Antibody Fv variants against a C-type lysozyme inhibitor domain-containing protein

An isoleucine on a loop otherwise rich in serine and glycine is the most distinctive residue of this site on the target, a C-type lysozyme inhibitor domain-containing protein. Both chains of the starting Fv gather around it. All structures and binding effects described here are computed, and none is measured.

Target sequence: MTKPILAAVLATALLAPTASHAVETSLQIQLGAQSDFERRTMVYDCATEAPVTVTYINAAPNFLALVPIAEQPEPLIFVSLISGSGVRYASGQWIWWSKGAEASLYDATLGEDAEPVLACSEVNNTP

Starting Fv: VH: QVQLVQSGAEVKKPGASVKVSCKASGYTFTDDVTHWVRQAPGQGLEWIGYIYPGNGGTYYNQKFKNRVTMTRDTSTSTAYMELSRLRSEDTAVYYCARVDPSNGPFDDGFAIWGQGTTLTVSS VL: DIQMTQSPSSLSASVGDRVTITCKASQSVLKYNKNWLNWYQQKPGKAPKLLIYAASRLASGVPSRFSGSGSGTDFTLTISPVQAEDFATYYCQQTSDPPWTFGAGTKLELK

Predicted structure:
Amino acid sequence: MTKPILAAVLATALLAPTASHAVETSLQIQLGAQSDFERRTMVYDCATEAPVTVTYINAAPNFLALVPIAEQPEPLIFVSLISGSGVRYASGQWIWWSKGAEASLYDATLGEDAEPVLACSEVNNTP
Amino acid sequence: QVQLVQSGAEVKKPGASVKVSCKASGYTFTDDVTHWVRQAPGQGLEWIGYIYPGNGGTYYNQKFKNRVTMTRDTSTSTAYMELSRLRSEDTAVYYCARVDPSNGPFDDGFAIWGQGTTLTVSS
Amino acid sequence: DIQMTQSPSSLSASVGDRVTITCKASQSVLKYNKNWLNWYQQKPGKAPKLLIYAASRLASGVPSRFSGSGSGTDFTLTISPVQAEDFATYYCQQTSDPPWTFGAGTKLELK
């Protein structure tokens, strides 16, 4: 049950049970026939309790990074920006900056002098 | 110590193509973006675009999009810019340039420049 | 495209003077709490040399007589005191939105 349960009111109905919204959401994006597609998974040591796994999707001209952010149930989708050095990706206030085996997460609301929220290095045995 | 060394001067006729090279040393080539900028005689600076050697991704100033191609050879740490269908107004010095990444992700200033490659396009 | 307007187009100064050069962007270059504005020095026959990035930060090896200020659309490069090696052309550049664009330049000449 659930709250009305009540909620039921909303849900109502629902006779089998409720709750959920257990619906899984997915998005399928068609890429052009000319795209060179690459999906690359990188595992980073960010001095956190567990390694951080980032998936890069390289499908020129579209470059994405799927980056786990604390308190988010799923990785956020970051979109590449034009960059002076390395690759900057953005999702809302977050900037993920990758350069070679290094990567960093910045909160852009903190100003340019702020330390990165995460400072990461690739773990050599990527899955 | 990062250095960018460019290919020598070129003289071309209208309608031809030119390919300028930019060899990097003192840094991991695939970790850095290489930008291209030109300067016509007596004029200011004009950004052409960039290539990221790590994945080969490019971004071109739309003014040049259908005439410019940027490539790289990671085994020789060399970036290339090819400009096709040359016109007399393409006469300029062409520079490759890089940002100093030691300053973090919020620095887009070109701290490192090649010596320039002079292109003359004349009938 | 963001247009960068520099003024003056040229000026004359003596060694020891204080000079200011302005740069105005046609729209704000402030993004992610940062001003995406650079200053360069160029002498004839040479590649540009980065002086200032992020509107106000000195590039490595640049003397403290160079300083940058401003935010949003209005920016200033100050040279104080001017030295003999400072006679050159100065360019501002925005990197906020592509295409990245430069100002037309300000030539600083010996009076």
């Amino acid at each position: 049950m659930t709250k009305p349960i009540l909620a039921a009111v909303l849900a109502t109905a629902l006779l089998a049970p409720t709750a959920s919204h257990a619906v899984e959401t997915s998005l399928q994006i068609q890429l052009g026939a000319q795209s060179d597609f690459e999906r690359r998974t990188m595992v980073y040591d960010c001095a956190t309790e567990a390694p951080v796994t980032v998936t890069y999707i390289n499908a020129a001209p579209n470059f994405l990074a799927l980056v786990p952010i604390a308190e988010q149930p799923e990785p956020l989708i970051f979109v590449s920006l034009i960059s002076g050095s390395g690759v900057r990706y953005a999702s809302g206030q977050w900037i993920w900056w990758s350069k070679g085996a290094e990567a960093s997460l910045y909160d852009a609301t903190l100003g340019e002098d702020a330390e990165p929220v995460l400072a990461c290095s690739e773990v050599n045995n990527t899955p | 110590q990062v250095q960018l060394v460019q290919s020598g001067a070129e003289v071309k006729k209208p309608g031809a193509s030119v390919k300028v090279s930019c060899k990097a040393s003192g840094y991991t080539f695939t970790d850095d973006v290489t930008h291209w900028v030109r300067q016509a005689p007596g004029q200011g600076l004009e950004w052409i675009g960039y290539i990221y050697p790590g994945n080969g991704g490019t971004y071109y100033n739309q003014k040049f999009k259908n005439r410019v191609t940027m490539t790289r050879d990671t085994s020789t740490s060399t970036a290339y810019m090819e400009l096709s269908r040359l016109r007399s107004e393409d006469t300029a010095v062409y520079y490759c340039a890089r940002v100093d990444p030691s300053n973090g992700p919020f620095d887009d200033g070109f701290a490192i420049w090649g010596q320039g490659t002079t292109l003359t396009v004349s009938s | 495209d963001i247009q960068m307007t520099q003024s003056p187009s040229s000026l004359s100064a003596s060694v020891g003077d204080r000079v200011t050069i302005t740069c105005k962007a046609s729209q704000s270059v402030l993004k992610y709490n940062k001003n995406w504005l650079n200053w360069y020095q160029q002498k004839p026959g040479k590649a540009p040399k980065l002086l200032i990035y992020a509107a106000s930060r000195l590039a490595s090896g640049v003397p403290s007589r160079f300083s940058g200020s401003g935010s949003g659309t209005d920016f200033t490069l100050t040279i104080s005191p001017v030295q003999a090696e400072d006679f050159a052309t100065y360019y501002c550049q925005q990197t906020s939105d592509p295409p990245w664009t430069f100002g037309a330049g300000t030539k600083l000449e010996l009076k």

Numbering runs sequentially along each chain and follows no antibody scheme. The isoleucine, target I82, lies against heavy-chain W47 and Y50 and light-chain P98 and W100. Nearby, target R88 pairs with heavy-chain D108, and target E112 and D113 pair with light-chain R57. Each candidate is built on and compared with the incumbent, the best design so far.

When heavy-chain G104Y and light-chain Y32Q are applied, predicted binding weakens sharply. In the incumbent, light-chain Y32 in CDR-L1 covers target L81, I95 and A108, while heavy-chain G104 in CDR-H3 only grazes target W97. The candidate has no reliable pose, so its contacts cannot be read. Glutamine may suit the hydrophobic patch poorly, or tyrosine may not fit the glycine's place. The starting Fv stays.

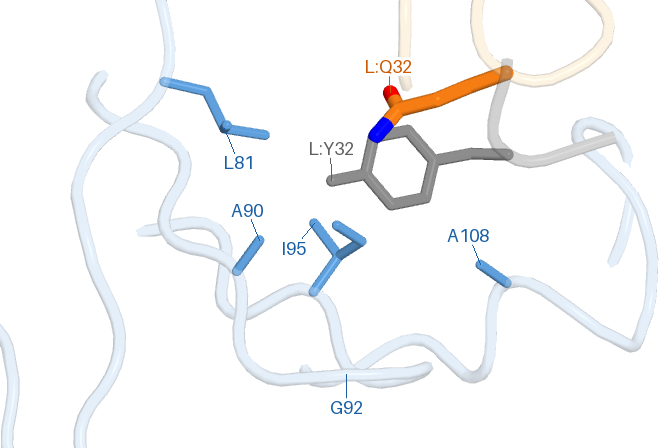
Light-chain Y32Q is shown with the old side chain in gray, the new one in orange, and target L81, A90, G92, I95 and A108 in blue. Throughout, dashed lines are the polar contacts of just the one model drawn; the text follows the consensus of the predictions, so the two can differ.

With heavy-chain G57M/N103A in place, the binder is predicted to outperform the incumbent by a wide margin. The CDR-H2 glycine hardly reaches target F63, whereas methionine lies across target F63 and V87. In CDR-H3, alanine brushes target W97 and K99 where asparagine has no lasting contact. Covering more hydrophobic surface plausibly outweighs the lost salt bridge from heavy-chain D108 to target R88, though neither mutation is isolated. Both carry forward.

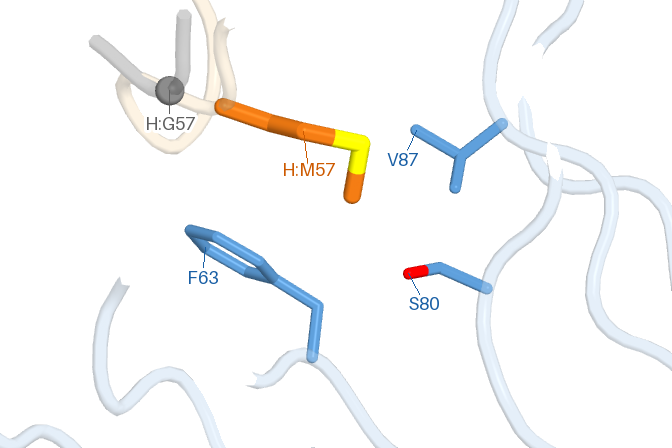
Heavy-chain G57M is shown with target F63, S80 and V87.

Predicted affinity after heavy-chain D32Y/Y50Q is reduced. The CDR-H1 aspartate forms a salt bridge with target K99 and a hydrogen bond to target S85, while tyrosine merely rests against the lysine. In CDR-H2, glutamine keeps the hydrogen bond to the target S83 backbone but gives up contact with target I82. Either loss could explain the decline, and the incumbent stays.

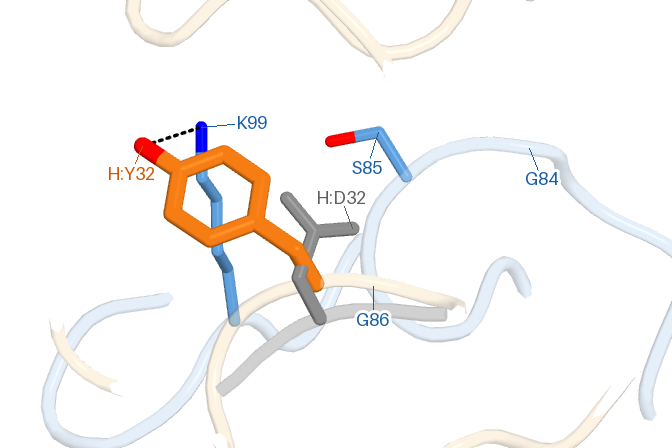
Heavy-chain D32Y is shown with target G84, S85, G86 and K99.

Heavy-chain P105T appears detrimental to modelled binding. The CDR-H3 proline sits against target R88, W97 and Y106, and threonine retains only the tryptophan contact. The proline ring probably both fits this aromatic surface and restrains the loop. Proline is kept.

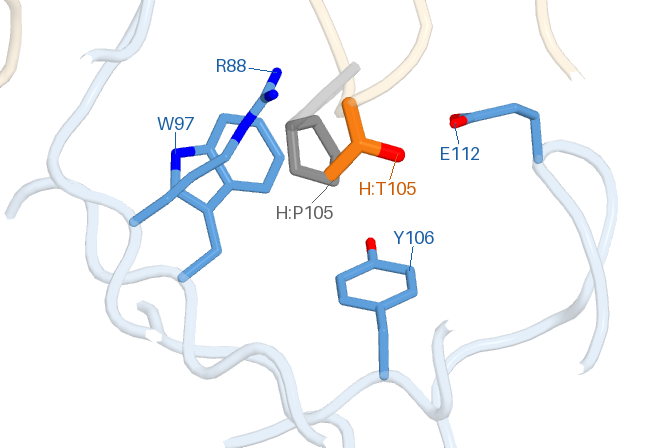
Heavy-chain P105T is shown with target R88, W97, Y106 and E112.

For heavy-chain M57T/F106R, computed binding deteriorates greatly relative to the incumbent. The mutations remove the methionine over target F63 and V87 and the CDR-H3 phenylalanine against target Y106 and E112. Threonine may be too short and arginine a poor substitute for a ring, but without a trustworthy pose these remain guesses. Neither is adopted.

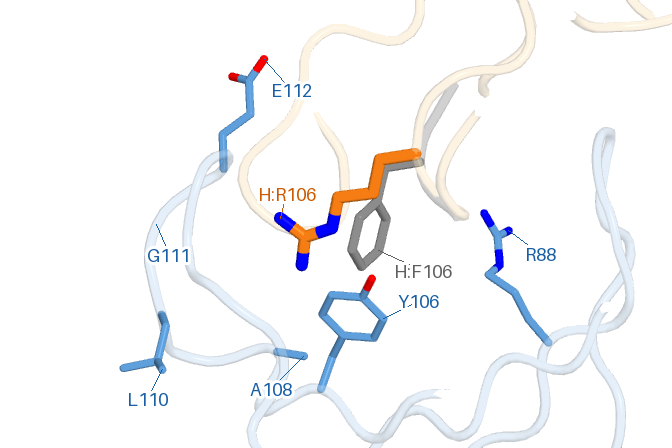
Heavy-chain F106R is shown with target R88, Y106, A108 and E112.

With heavy-chain D107N, the candidate likely ranks alongside the incumbent in predicted binding. Neither side chain at this CDR-H3 position holds a steady contact with the target. Neighboring heavy-chain D108 regains its links to target G84 and R88 while contacts to target S83, S85 and G86 lapse, perhaps an even trade. The incumbent stays.

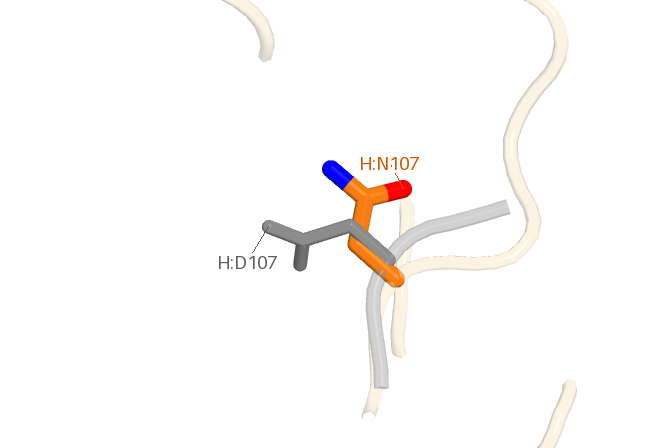
Heavy-chain D107N is shown, with no target residue near enough to draw.

When light-chain K34V is applied, binding is expected to strengthen. The CDR-L1 lysine lies against target E112 without forming a salt bridge, and valine scarcely reaches that residue, so the local contacts do not explain the gain. The effect may be indirect, since heavy-chain D108 recovers its bonds to target G84 and R88, although the same recovery brings no net benefit in the previous candidate. Valine carries forward.

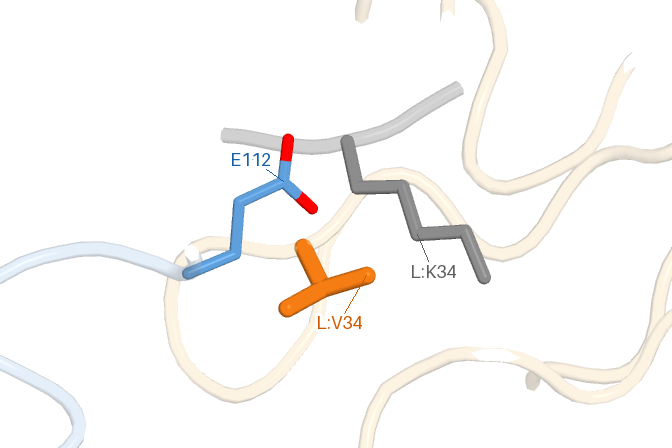
Light-chain K34V is shown with target E112.

With heavy-chain P105E and light-chain R57T in place, the binder is predicted to fall far short of the incumbent. Glutamate stays against target W97 and Y106 and replaces proline's backbone hydrogen bond to target R88 with a salt bridge. However, heavy-chain D108 loses its own bridge to that arginine, suggesting that the acids compete. In CDR-L2, threonine forfeits the salt bridge to target D113. The blame cannot be divided, and both mutations are dropped.

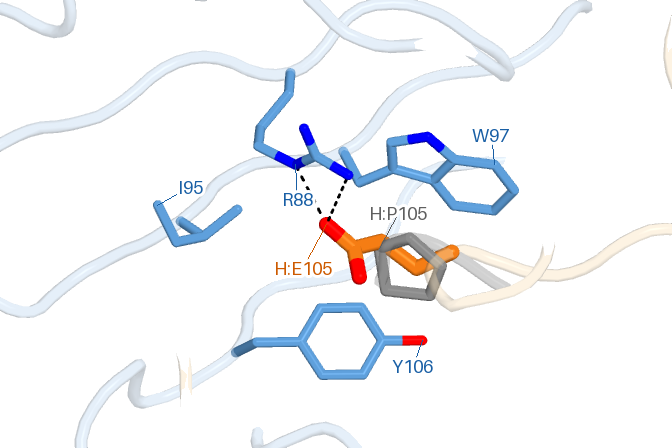
Heavy-chain P105E is shown with target R88, I95, W97 and Y106.

Computed affinity after heavy-chain F106A is reduced. Phenylalanine leans on target Y106 and E112, whereas alanine makes no persistent contact. This lone mutation suggests that the ring supplies useful surface beyond the reach of a methyl group. Phenylalanine stays.

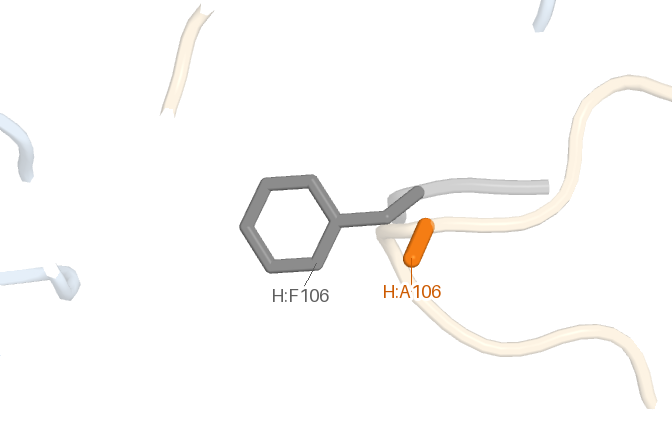
Heavy-chain F106A is shown with the old binder laid onto the new pose and no target residue near enough to draw.

Light-chain N33R appears harmful to predicted binding. Arginine preserves the CDR-L1 asparagine's hydrogen bond to the target T109 backbone and adds contact with target T109 and G111, so the contacts do not account for the decline. Confining a long, charged side chain may cost more than it returns. The incumbent stays.

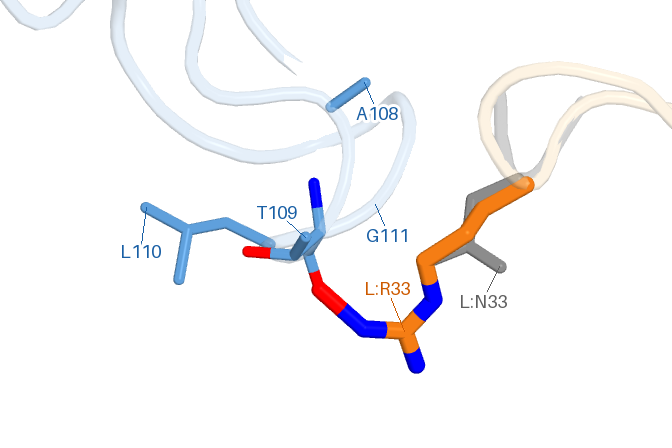
Light-chain N33R is shown with target A108, T109, L110 and G111.

For heavy-chain V33S and light-chain N33L, modelled binding improves on the incumbent. In CDR-H1, serine exchanges valine's contact with target S85 for a hydrogen bond to the target S83 backbone. Leucine makes the opposite trade, giving up the hydrogen bond to target T109 to settle against target T109 and G111. A small hydroxyl plausibly suits the exposed backbone, and leucine covers the same residues as arginine without bringing a charge. Either could be responsible, and both carry forward.

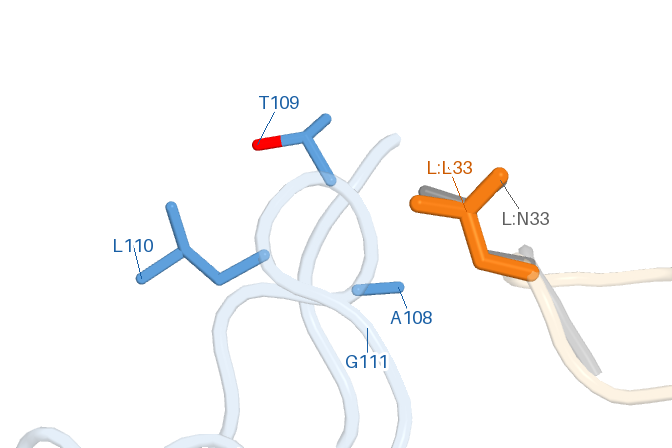
Light-chain N33L is shown with target A108, T109, L110 and G111.

With heavy-chain M57R and light-chain Y32F, the candidate is expected to bind about as well as the incumbent. Arginine keeps methionine's contact with target F63, loses target V87, and hydrogen bonds to target S80 and the L81 backbone. Phenylalanine retains target L81, I95 and A108 and adds A90, suggesting that the tyrosine hydroxyl is dispensable, although opposing effects could cancel. The incumbent stays.

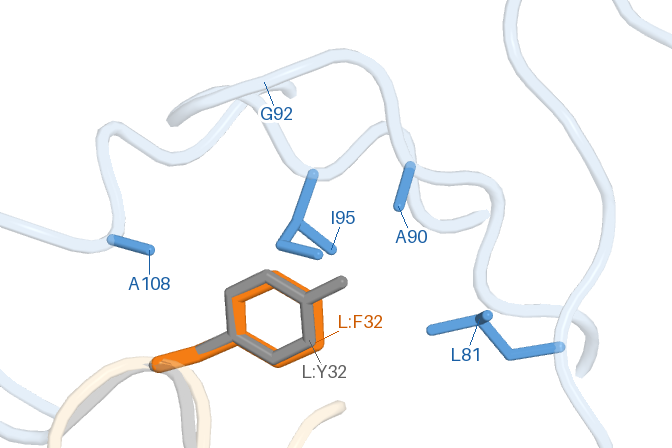
Light-chain Y32F is shown with target L81, A90, G92, I95 and A108.

When heavy-chain Y50K/Y52F is applied, the predicted hold on the target weakens. Lysine trades tyrosine's contact with target I82 for a hydrogen bond to the target S83 backbone, while heavy-chain S33 and H35 lose theirs to that residue. Phenylalanine keeps target V87 and adds G86. Lysine is the likelier cause, since the earlier glutamine also leaves the isoleucine, but neither is tested alone. The pair is dropped.

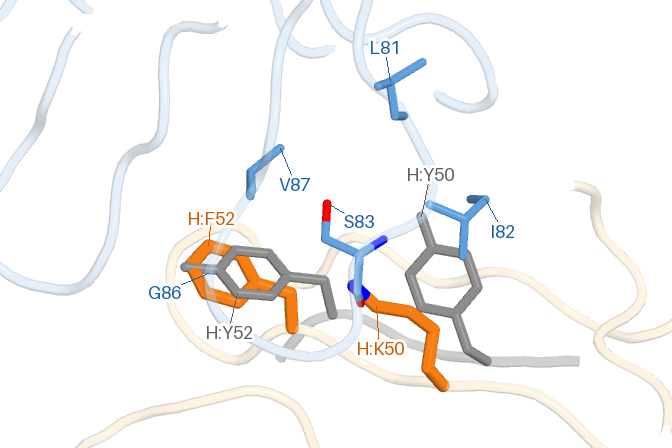
Heavy-chain Y50K/Y52F is shown with target L81, I82, S83, G86 and V87.

With heavy-chain D32Y/P105W in place, the binder is computed to underperform the incumbent. Tyrosine touches target S85 and hydrogen bonds to target K99, but the aspartate's salt bridge and its bond to the target G86 backbone are gone. Tryptophan keeps proline's contacts and extends to target I95 and E112. The extra surface apparently fails to repay the loss of the charge pair, of loop rigidity, or of both. Neither mutation is kept.

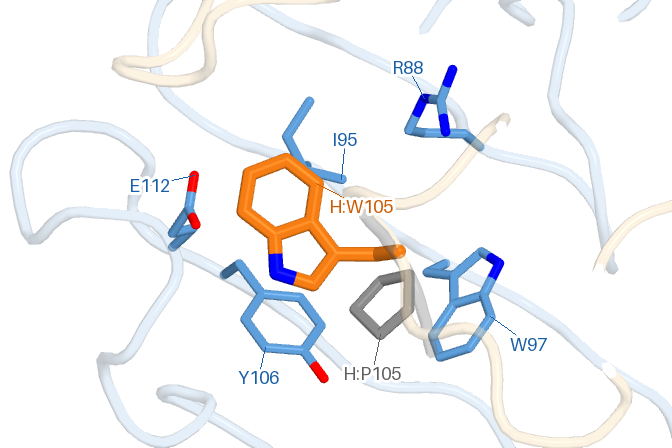
Heavy-chain P105W is shown with target R88, I95, W97, Y106 and E112.

Expected affinity after heavy-chain M57W and light-chain V34H is reduced. Tryptophan meets target F63 and S80 but misses V87, which methionine reaches, perhaps because a rigid ring follows this surface less well. Histidine lies against target E112 as valine now does, while heavy-chain F106 loses contact with that glutamate. Either mutation may contribute, and the incumbent stays.

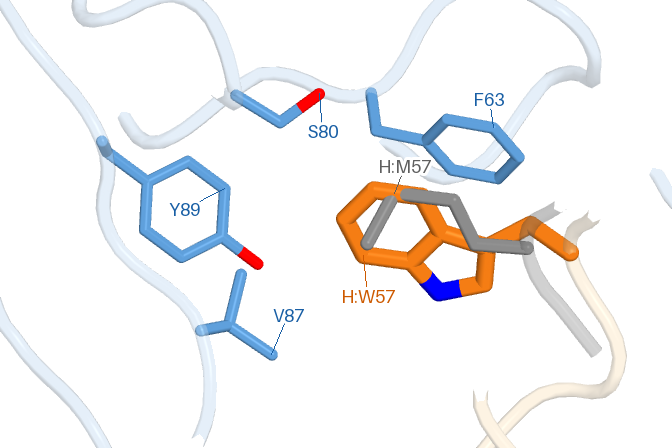
Heavy-chain M57W is shown with target F63, S80, V87 and Y89.

The best design overall carries heavy-chain V33S/G57M/N103A and light-chain N33L/K34V. It is predicted to bind far better than the starting Fv, and its interface is modelled with confidence.

Final Fv: VH: QVQLVQSGAEVKKPGASVKVSCKASGYTFTDDSTHWVRQAPGQGLEWIGYIYPGNGMTYYNQKFKNRVTMTRDTSTSTAYMELSRLRSEDTAVYYCARVDPSAGPFDDGFAIWGQGTTLTVSS VL: DIQMTQSPSSLSASVGDRVTITCKASQSVLKYLVNWLNWYQQKPGKAPKLLIYAASRLASGVPSRFSGSGSGTDFTLTISPVQAEDFATYYCQQTSDPPWTFGAGTKLELK

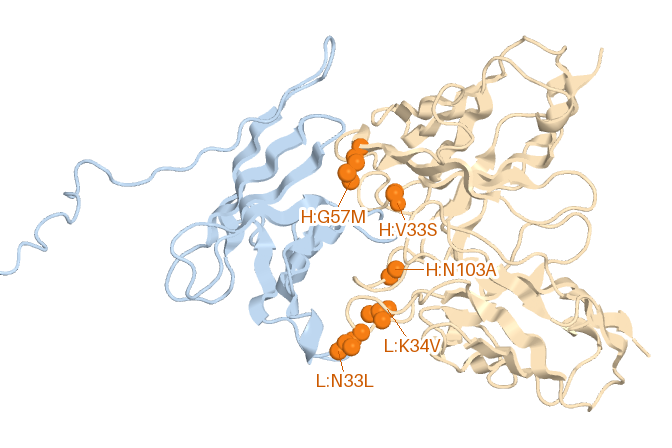
The whole final complex is shown with the target in pale blue, the binder in pale orange, and side chains that differ from the start as orange spheres.

The predictions favor a binder that covers the target's hydrophobic patches and offers polar partners to its serine and glycine loop. Target I82 is best surrounded by rings, including tyrosine at heavy-chain 50, while heavy-chain S33 and H35 engage the adjacent backbone. Target F63 and its neighbors appear to suit a long, flexible side chain at heavy-chain 57, either methionine or possibly arginine. Target L81, I95 and A108 accept tyrosine or phenylalanine at light-chain 32, and leucine fits at light-chain 33. These preferences rest on paired mutations. The firmer evidence, from lone mutations, favors proline at heavy-chain 105 and phenylalanine at heavy-chain 106 near target Y106, and valine over lysine at light-chain 34.

The favored design also pairs heavy-chain D32 with target K99, heavy-chain D108 with target R88, and light-chain R57 with target E112 and D113. The predictions argue against giving up those charged side chains, adding another acid beside target R88, placing arginine at light-chain 33, or replacing interface aromatics with small or polar residues. Nor do they reward bulk for its own sake, since candidates with a large aromatic at heavy-chain 57, 104 or 105 all rank lower, though each also carries another mutation.